Biochemist: How does a nanobody grip a site that combines aromatic rings, acidic side chains and glycines offering little but backbone? The target is a DUF1488 family protein from an unclassified Variovorax, possibly a single domain of it.

Target: MAQAIYCFDTATVRFPIYPDGHTRVIAEIGEDPLRDLFGASGGGDSLVAAYVRNAAVIDERALELHRRGARPVLLETQDFALSRPKTPTERFARPGTAVACS

Starting nanobody: QVQLVESGGRLVQTGGSLRLSCAASGDTFSILVVGWFRQAPGKEREFVAAIDWSDGTTYYADSVAGRFTISRDNAKNTVALQMNSLKPEDTAIYYCAAATKGYSAKSMDYWGQGTQVTVSS

Structure prediction before any mutation:
Amino acid sequence: MAQAIYCFDTATVRFPIYPDGHTRVIAEIGEDPLRDLFGASGGGDSLVAAYVRNAAVIDERALELHRRGARPVLLETQDFALSRPKTPTERFARPGTAVACS
Amino acid sequence: QVQLVESGGRLVQTGGSLRLSCAASGDTFSILVVGWFRQAPGKEREFVAAIDWSDGTTYYADSVAGRFTISRDNAKNTVALQMNSLKPEDTAIYYCAAATKGYSAKSMDYWGQGTQVTVSS
Repeated sequence: MAQAIYCFDTATVRFPIYPDGHTRVIAEIGEDPLRDLFGASGGGDSLVAAYVRNAAVIDERALELHRRGARPVLLETQDFALSRPKTPTERFARPGTAVACS
Repeated sequence: QVQLVESGGRLVQTGGSLRLSCAASGDTFSILVVGWFRQAPGKEREFVAAIDWSDGTTYYADSVAGRFTISRDNAKNTVALQMNSLKPEDTAIYYCAAATKGYSAKSMDYWGQGTQVTVSS
């Protein structure tokens, strides 16, 4: 459940992705796409819940940005142009790995 | 309109403790989040700690996590910052801030005047 964390200072949810199934990369998604596209309301718990409900779409976009060389991997509303969650993506998530805001 | 008044800043020794207080007045029912920020000479203001007014969830900068504790006294519309294990790098002017339209550090729309904390060797 809690592989993602809300970071108050940056107003982002941070979450791990695994581009090769083994290498852990920390990606972020801003509060705006979570509120505007993924139904978040309220504070950090709501933002994390919105990420969790939509992790398939969000993780897929983060992996694509990573493949294109984005560093850091930060998702904003424009990274989801035309996006509608339809197809589950393959996941390489590893349970038990903690995420931190720094 | 929200007014914020900080108090409790003073000189303390390295390793010491200090408690800051922030009294909120005015339209306090509009407050969503209250936080503490600090600014050392020659540096940008940085986030320290915050508390969500609705559910009491707390947030901390990594540099203070485990040493500082934010809490609120609902009866008095006050927020406290307990600062333990103080280091010289904690020296700064500490500001209380409130957000009434969002839930993040960048949403702060009301600020106090600041209280000076100085940590000596």

Structural biologist: Every structure and outcome here is computed, and no binding has been measured. Numbering runs sequentially along each chain, not by an antibody scheme. Initially, binder Val33, Phe47, Ala50, Tyr59, Ala105 and Met108 gather around target Phe8.

Biochemist: Is the binder substitution p.Ser104Leu a help, a hindrance, or neither?

Structural biologist: A large predicted hindrance. Binder Ser104, in CDR3, rests against target Ala11, and with leucine no reliable complex emerges. The branched side chain may need more room than is available.

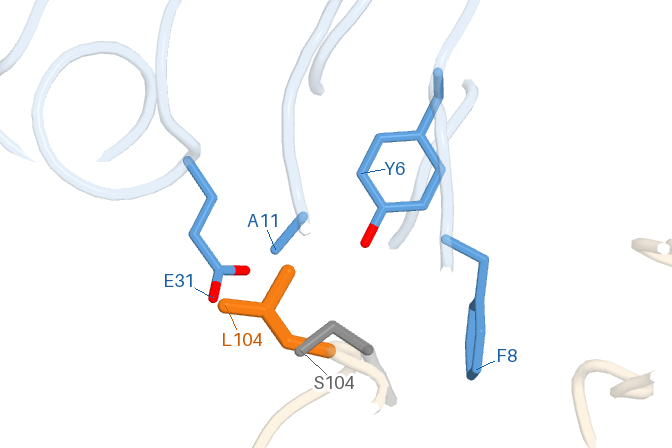
The p.Ser104Leu mutant is overlaid on the earlier pose near target Phe8 and Ala11, with the old side chain gray, the new orange and target residues blue. In every panel, a dashed line is a polar contact in that particular model; the description keeps to bonds found in a majority of the models.

Biochemist: What does p.Asp52Glu do to the strength of the complex?

Structural biologist: Strengthens it, in the model. Binder Asp52, in CDR2, only grazes target Gly43, whereas glutamate hydrogen-bonds to the backbone of target Gly44. The extra methylene probably supplies the reach. This becomes the working design.

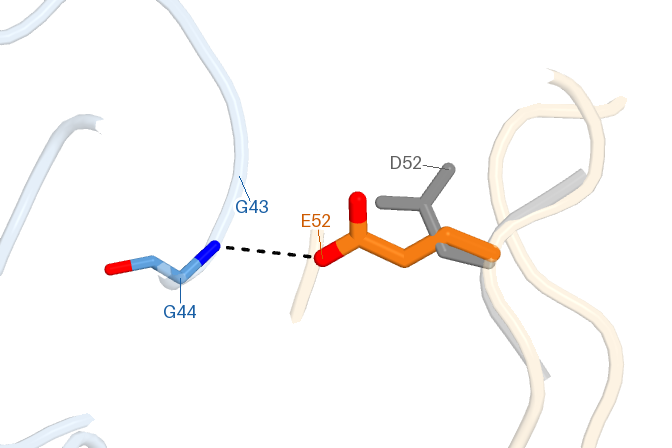
The p.Asp52Glu substitution is shown beside target Gly43 and Gly44.

Biochemist: Suppose I introduce p.Glu52Gln. What happens to binding?

Structural biologist: Predicted binding decreases. Glutamine keeps the hydrogen bond to target Gly44, so reach alone seems insufficient. A charged carboxylate may be a stronger partner for that backbone than a neutral amide.

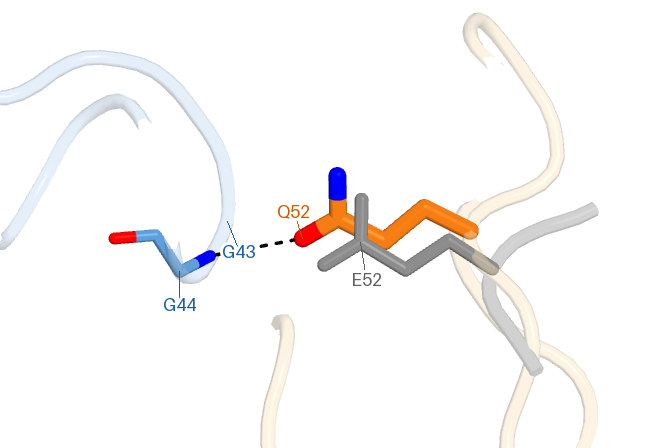
Target Gly43 and Gly44 appear with p.Glu52Gln.

Biochemist: Your verdict on p.Glu52Phe: tighter, looser, or the same?

Structural biologist: Much looser, by prediction, with no dependable binding arrangement. The phenyl ring is bulky and cannot replace glutamate's hydrogen bond to target Gly44, and either could matter.

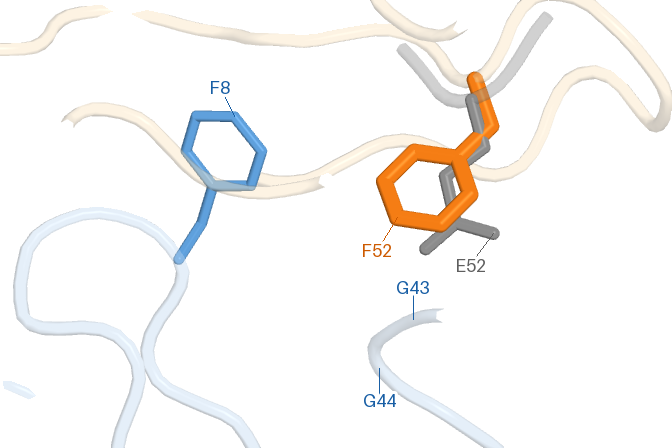
The p.Glu52Phe substitution is drawn with target Phe8, Gly43 and Gly44.

Biochemist: Does p.Thr57Ile/p.Tyr59Phe/p.Tyr103Arg help or hinder?

Structural biologist: It is predicted to hinder greatly, leaving the nanobody's placement uncertain. In the working design, binder Thr57 brushes target Asp45, and binder Tyr59 lies against target Tyr6 and Phe8 while hydrogen-bonding to Gly44. Binder Tyr103 covers target Gly42 and Gly43. Losing a hydroxyl or a flat ring could hurt, but the effects are inseparable here.

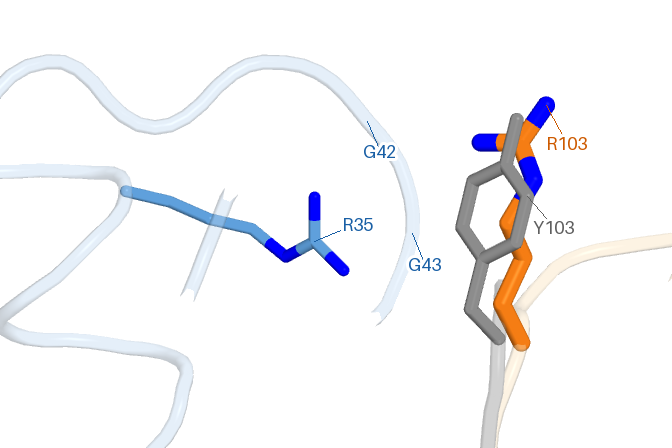
The p.Tyr103Arg substitution appears near target Arg35, Gly42 and Gly43.

Biochemist: How does p.Glu52Asp/p.Asp55Ser/p.Lys101Arg affect the complex's strength?

Structural biologist: Nothing notable is predicted, so the working design stands. Binder residue 52 gives up its bond to target Gly44. Meanwhile, serine removes a negative charge near target Asp45, which gains a hydrogen bond from binder Thr57. Loss and gain may cancel. Binder residue 101 makes no consistent contact either way.

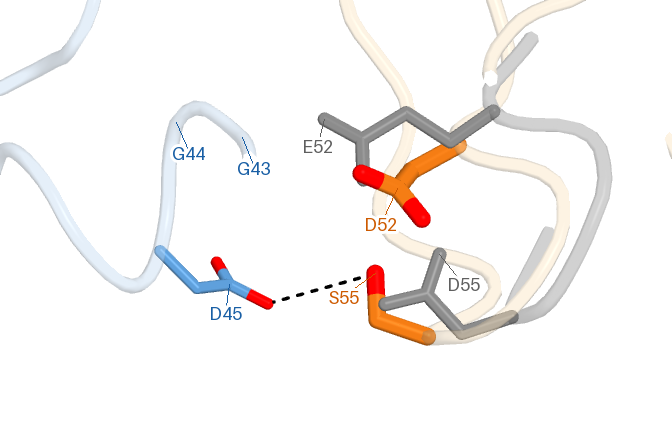
Target Gly43, Gly44 and Asp45 accompany p.Glu52Asp/p.Asp55Ser.

Biochemist: If I introduce p.Tyr59Pro/p.Tyr103Trp/p.Ser104Thr, what happens?

Structural biologist: Computed binding drops sharply, and no credible complex forms. Proline removes the binder ring that meets target Tyr6 and Phe8, while the other substitutions add bulk beside target Gly42, Gly43 and Ala11. Any of these might be responsible.

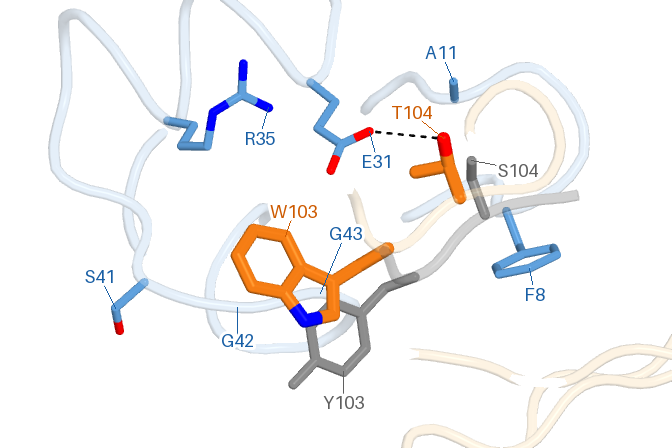
The p.Tyr103Trp/p.Ser104Thr pair is shown near target Ala11, Gly42 and Gly43.

Biochemist: Tighter, looser, or the same with p.Met108Phe?

Structural biologist: Far looser in the model, which cannot place the nanobody reliably. Binder Met108 nestles against target Phe8. Flexible methionine can presumably mould itself to that ring where a rigid phenyl group cannot.

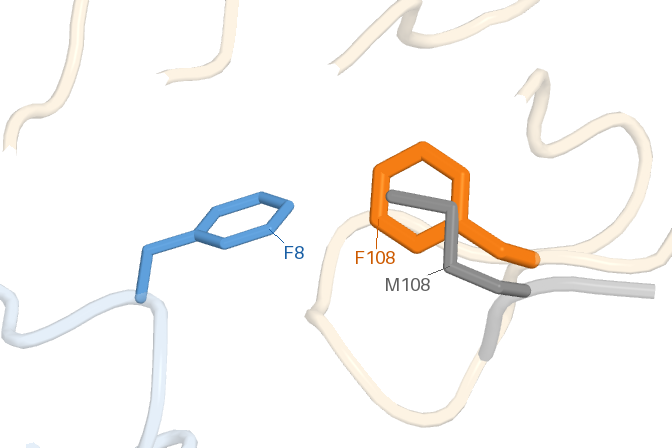
Target Phe8 is drawn beside p.Met108Phe.

Biochemist: Is p.Asp55Ser alone a help or a hindrance?

Structural biologist: A predicted help, and it joins the working design. Binder Asp55 sits near target Asp45, negative beside negative. Serine makes no lasting contact, so the benefit probably comes from relieving repulsion, this time with binder Glu52 still in place.

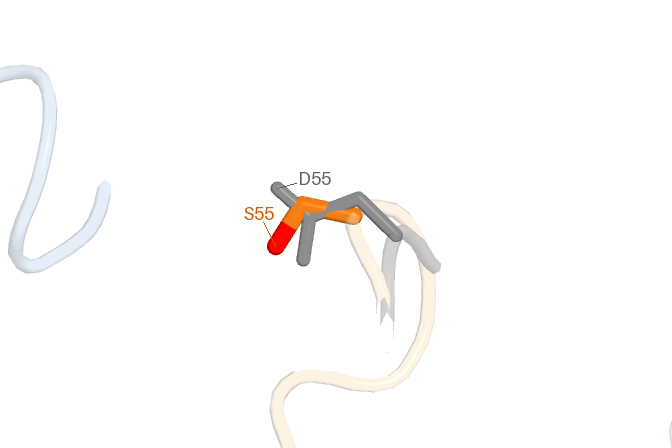
The p.Asp55Ser substitution is shown with no target residue near enough to draw.

Biochemist: What does p.Ser104Ala do to the complex?

Structural biologist: Little to its predicted strength, so it is not adopted. Alanine touches target Ala11 as serine does, suggesting that the hydroxyl is dispensable. A salt bridge appears between binder Lys106 and target Glu31, without evident benefit.

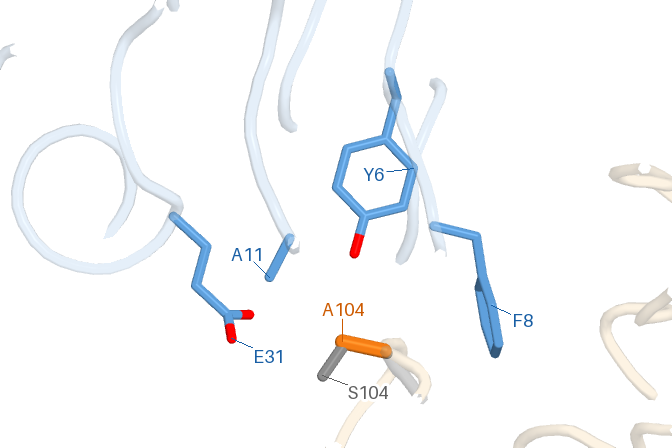
The p.Ser104Ala substitution appears with target Ala11 and Glu31.

Biochemist: Say I introduce p.Ala50Leu/p.Thr57Asn/p.Ser104Pro. How does binding respond?

Structural biologist: It is expected to fall steeply, and the mutant has no trustworthy placement. Binder Ala50 meets target Phe8, where leucine may crowd, and proline may distort CDR3 beside target Ala11. Asparagine replaces a residue that only skims target Asp45. None can be singled out.

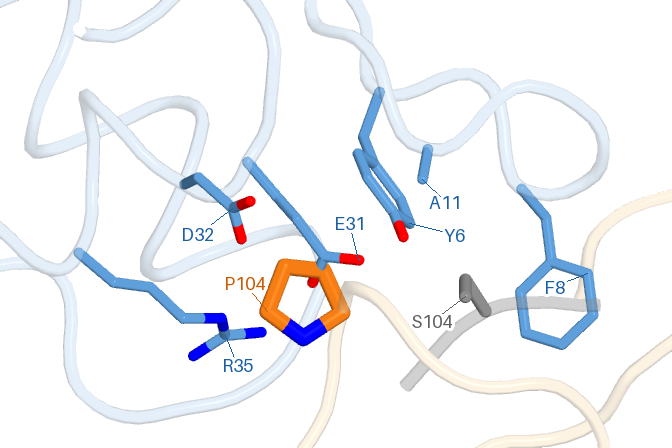
The p.Ser104Pro substitution is overlaid on the earlier pose near target Phe8, Ala11 and Glu31.

Biochemist: And p.Ser104Ala/p.Ala105Thr/p.Ser107Asp: tighter, looser, or the same?

Structural biologist: Tighter, as modelled, and all three carry forward. Binder Thr105 keeps alanine's backbone hydrogen bond with target Phe8, loses its packing on that residue, and adds a hydrogen bond to target Asp9. Binder Ala104 still meets target Ala11. Binder Lys106 forms a salt bridge with target Glu31, although binder Asp107 brings a like charge nearby. Since p.Ser104Ala alone gives that bridge without a gain, threonine is a plausible contributor, but its effect is not isolated.

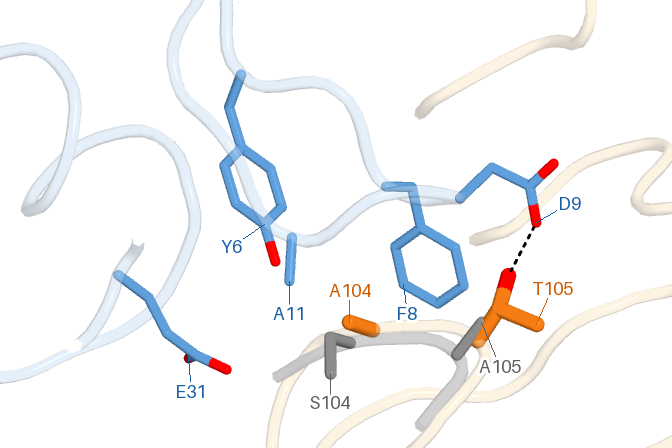
Target Phe8, Asp9, Ala11 and Glu31 are drawn with p.Ser104Ala/p.Ala105Thr.

Biochemist: Would p.Thr105Gly help, hinder, or do neither?

Structural biologist: Hinder severely, by prediction. The backbone bond to target Phe8 survives, but this position's contacts with target Asp9 vanish, as does binder Tyr103's backbone bond to target Tyr6. Glycine's flexibility may loosen the neighbouring stretch of CDR3.

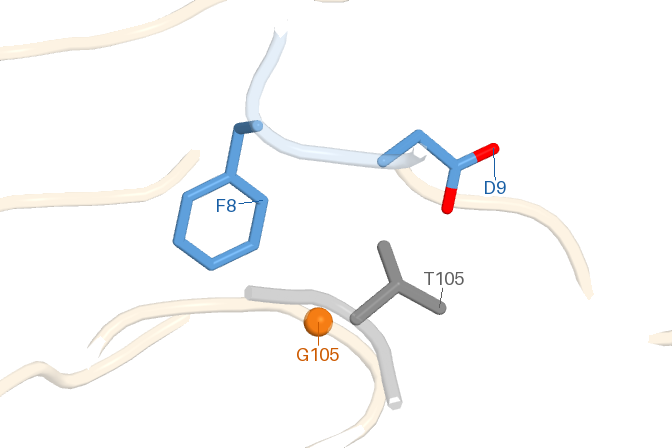
The p.Thr105Gly substitution is shown beside target Phe8 and Asp9.

Biochemist: What does p.Tyr103Pro do to the complex's strength?

Structural biologist: Weakens it greatly in the prediction, with no convincing fit. Binder Tyr103 bonds through its backbone to target Tyr6 and lies over target Gly42 and Gly43. Proline lacks both the aromatic ring and the amide hydrogen, and restricts the backbone, so it could disturb both interactions.

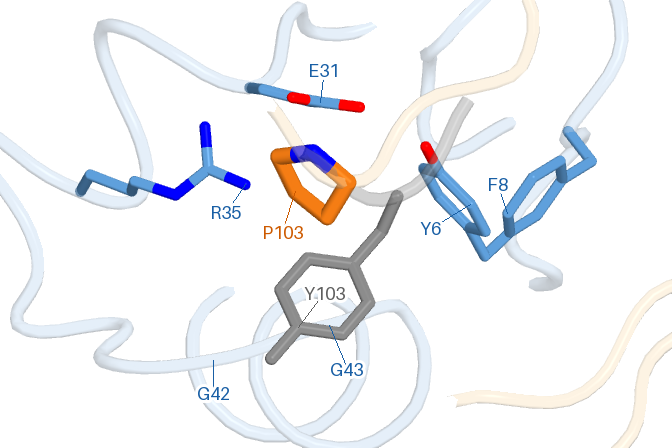
Target Tyr6, Gly42 and Gly43 appear with p.Tyr103Pro.

Biochemist: What happens to binding if I introduce p.Val33Thr/p.Glu52Leu/p.Tyr59Arg?

Structural biologist: Modelled binding decreases greatly, and the geometry is unresolved. Threonine puts a polar group where binder Val33, in CDR1, touches target Phe8. Both binder residues that hydrogen-bond to target Gly44 are also replaced, so several causes are possible.

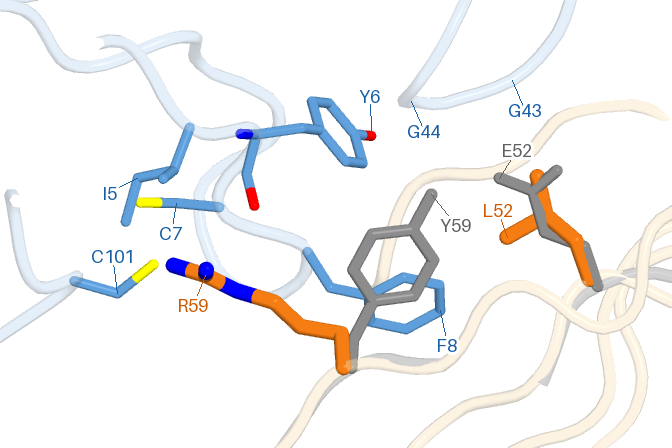
The p.Glu52Leu/p.Tyr59Arg pair is overlaid on the earlier pose near target Tyr6, Phe8, Gly43 and Gly44.

Biochemist: Your verdict on p.Glu52Leu by itself?

Structural biologist: Much looser predicted binding, again without a reliable arrangement. Binder Glu52 rests on target Gly43 and bonds to Gly44. Leucine offers only hydrocarbon, probably leaving that backbone without a polar partner. This could suffice to explain the previous mutant, though it does not clear the other substitutions.

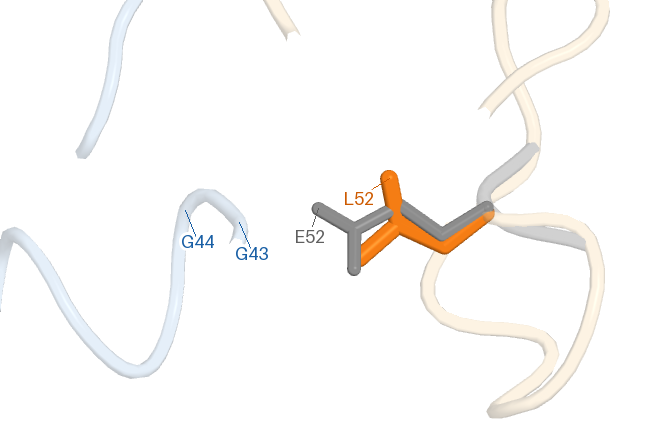
The p.Glu52Leu mutant is overlaid on the earlier pose beside target Gly43 and Gly44.

Biochemist: Is p.Tyr59Phe a help, a hindrance, or neither?

Structural biologist: A large computed hindrance. The ring still meets target Tyr6 and Phe8 and touches Gly44, but the hydrogen bond to that glycine's backbone is gone. Only the hydroxyl differs, which suggests that this bond matters considerably.

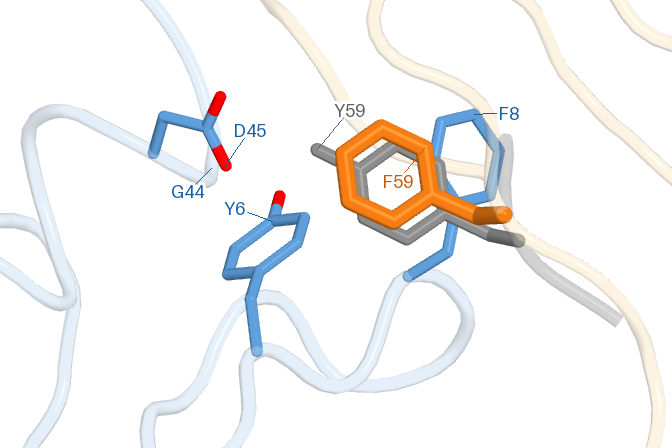
The p.Tyr59Phe substitution is drawn with target Tyr6, Phe8 and Gly44.

Biochemist: Which design comes out best overall?

Structural biologist: The one carrying p.Asp52Glu/p.Asp55Ser/p.Ser104Ala/p.Ala105Thr/p.Ser107Asp. It is predicted to bind far better than the starting nanobody, and its interface is modelled with confidence.

Its sequence: QVQLVESGGRLVQTGGSLRLSCAASGDTFSILVVGWFRQAPGKEREFVAAIEWSSGTTYYADSVAGRFTISRDNAKNTVALQMNSLKPEDTAIYYCAAATKGYATKDMDYWGQGTQVTVSS

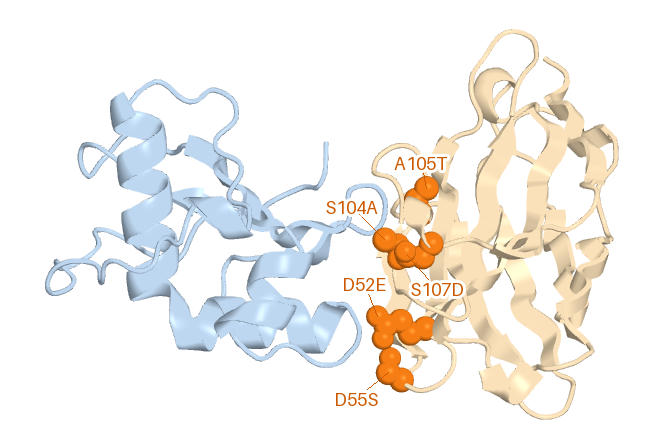
The whole final complex shows the target in pale blue and the binder in pale orange, with side chains that differ from the start as orange spheres.

Biochemist: So what does this target want from a binder?

Structural biologist: The predictions favor a close hydrophobic fit around target Phe8, supplied by binder Val33, Phe47, Ala50, Tyr59 and a flexible Met108. They also favor polar partners for the backbone of target Gly44: binder Glu52, with both its length and its charge, and binder Tyr59, with its hydroxyl.

Near target Asp45, they prefer neutral serine at binder position 55, while binder Thr57 supplies a hydrogen bond. In CDR3, they favor binder Tyr103 over the target's glycines, a small serine or alanine at 104, and Thr105 beside target Asp9. Binder Asp62 also bonds to target Ser102, and binder Lys106 pairs with target Glu31, although neither position is varied.

They disfavor extra bulk at binder 104, phenylalanine at 108, hydrophobic residues at 52, aspartate at 55, loss of the hydroxyl at 59, and proline at 103 or glycine at 105, where the binder's own backbone engages the target.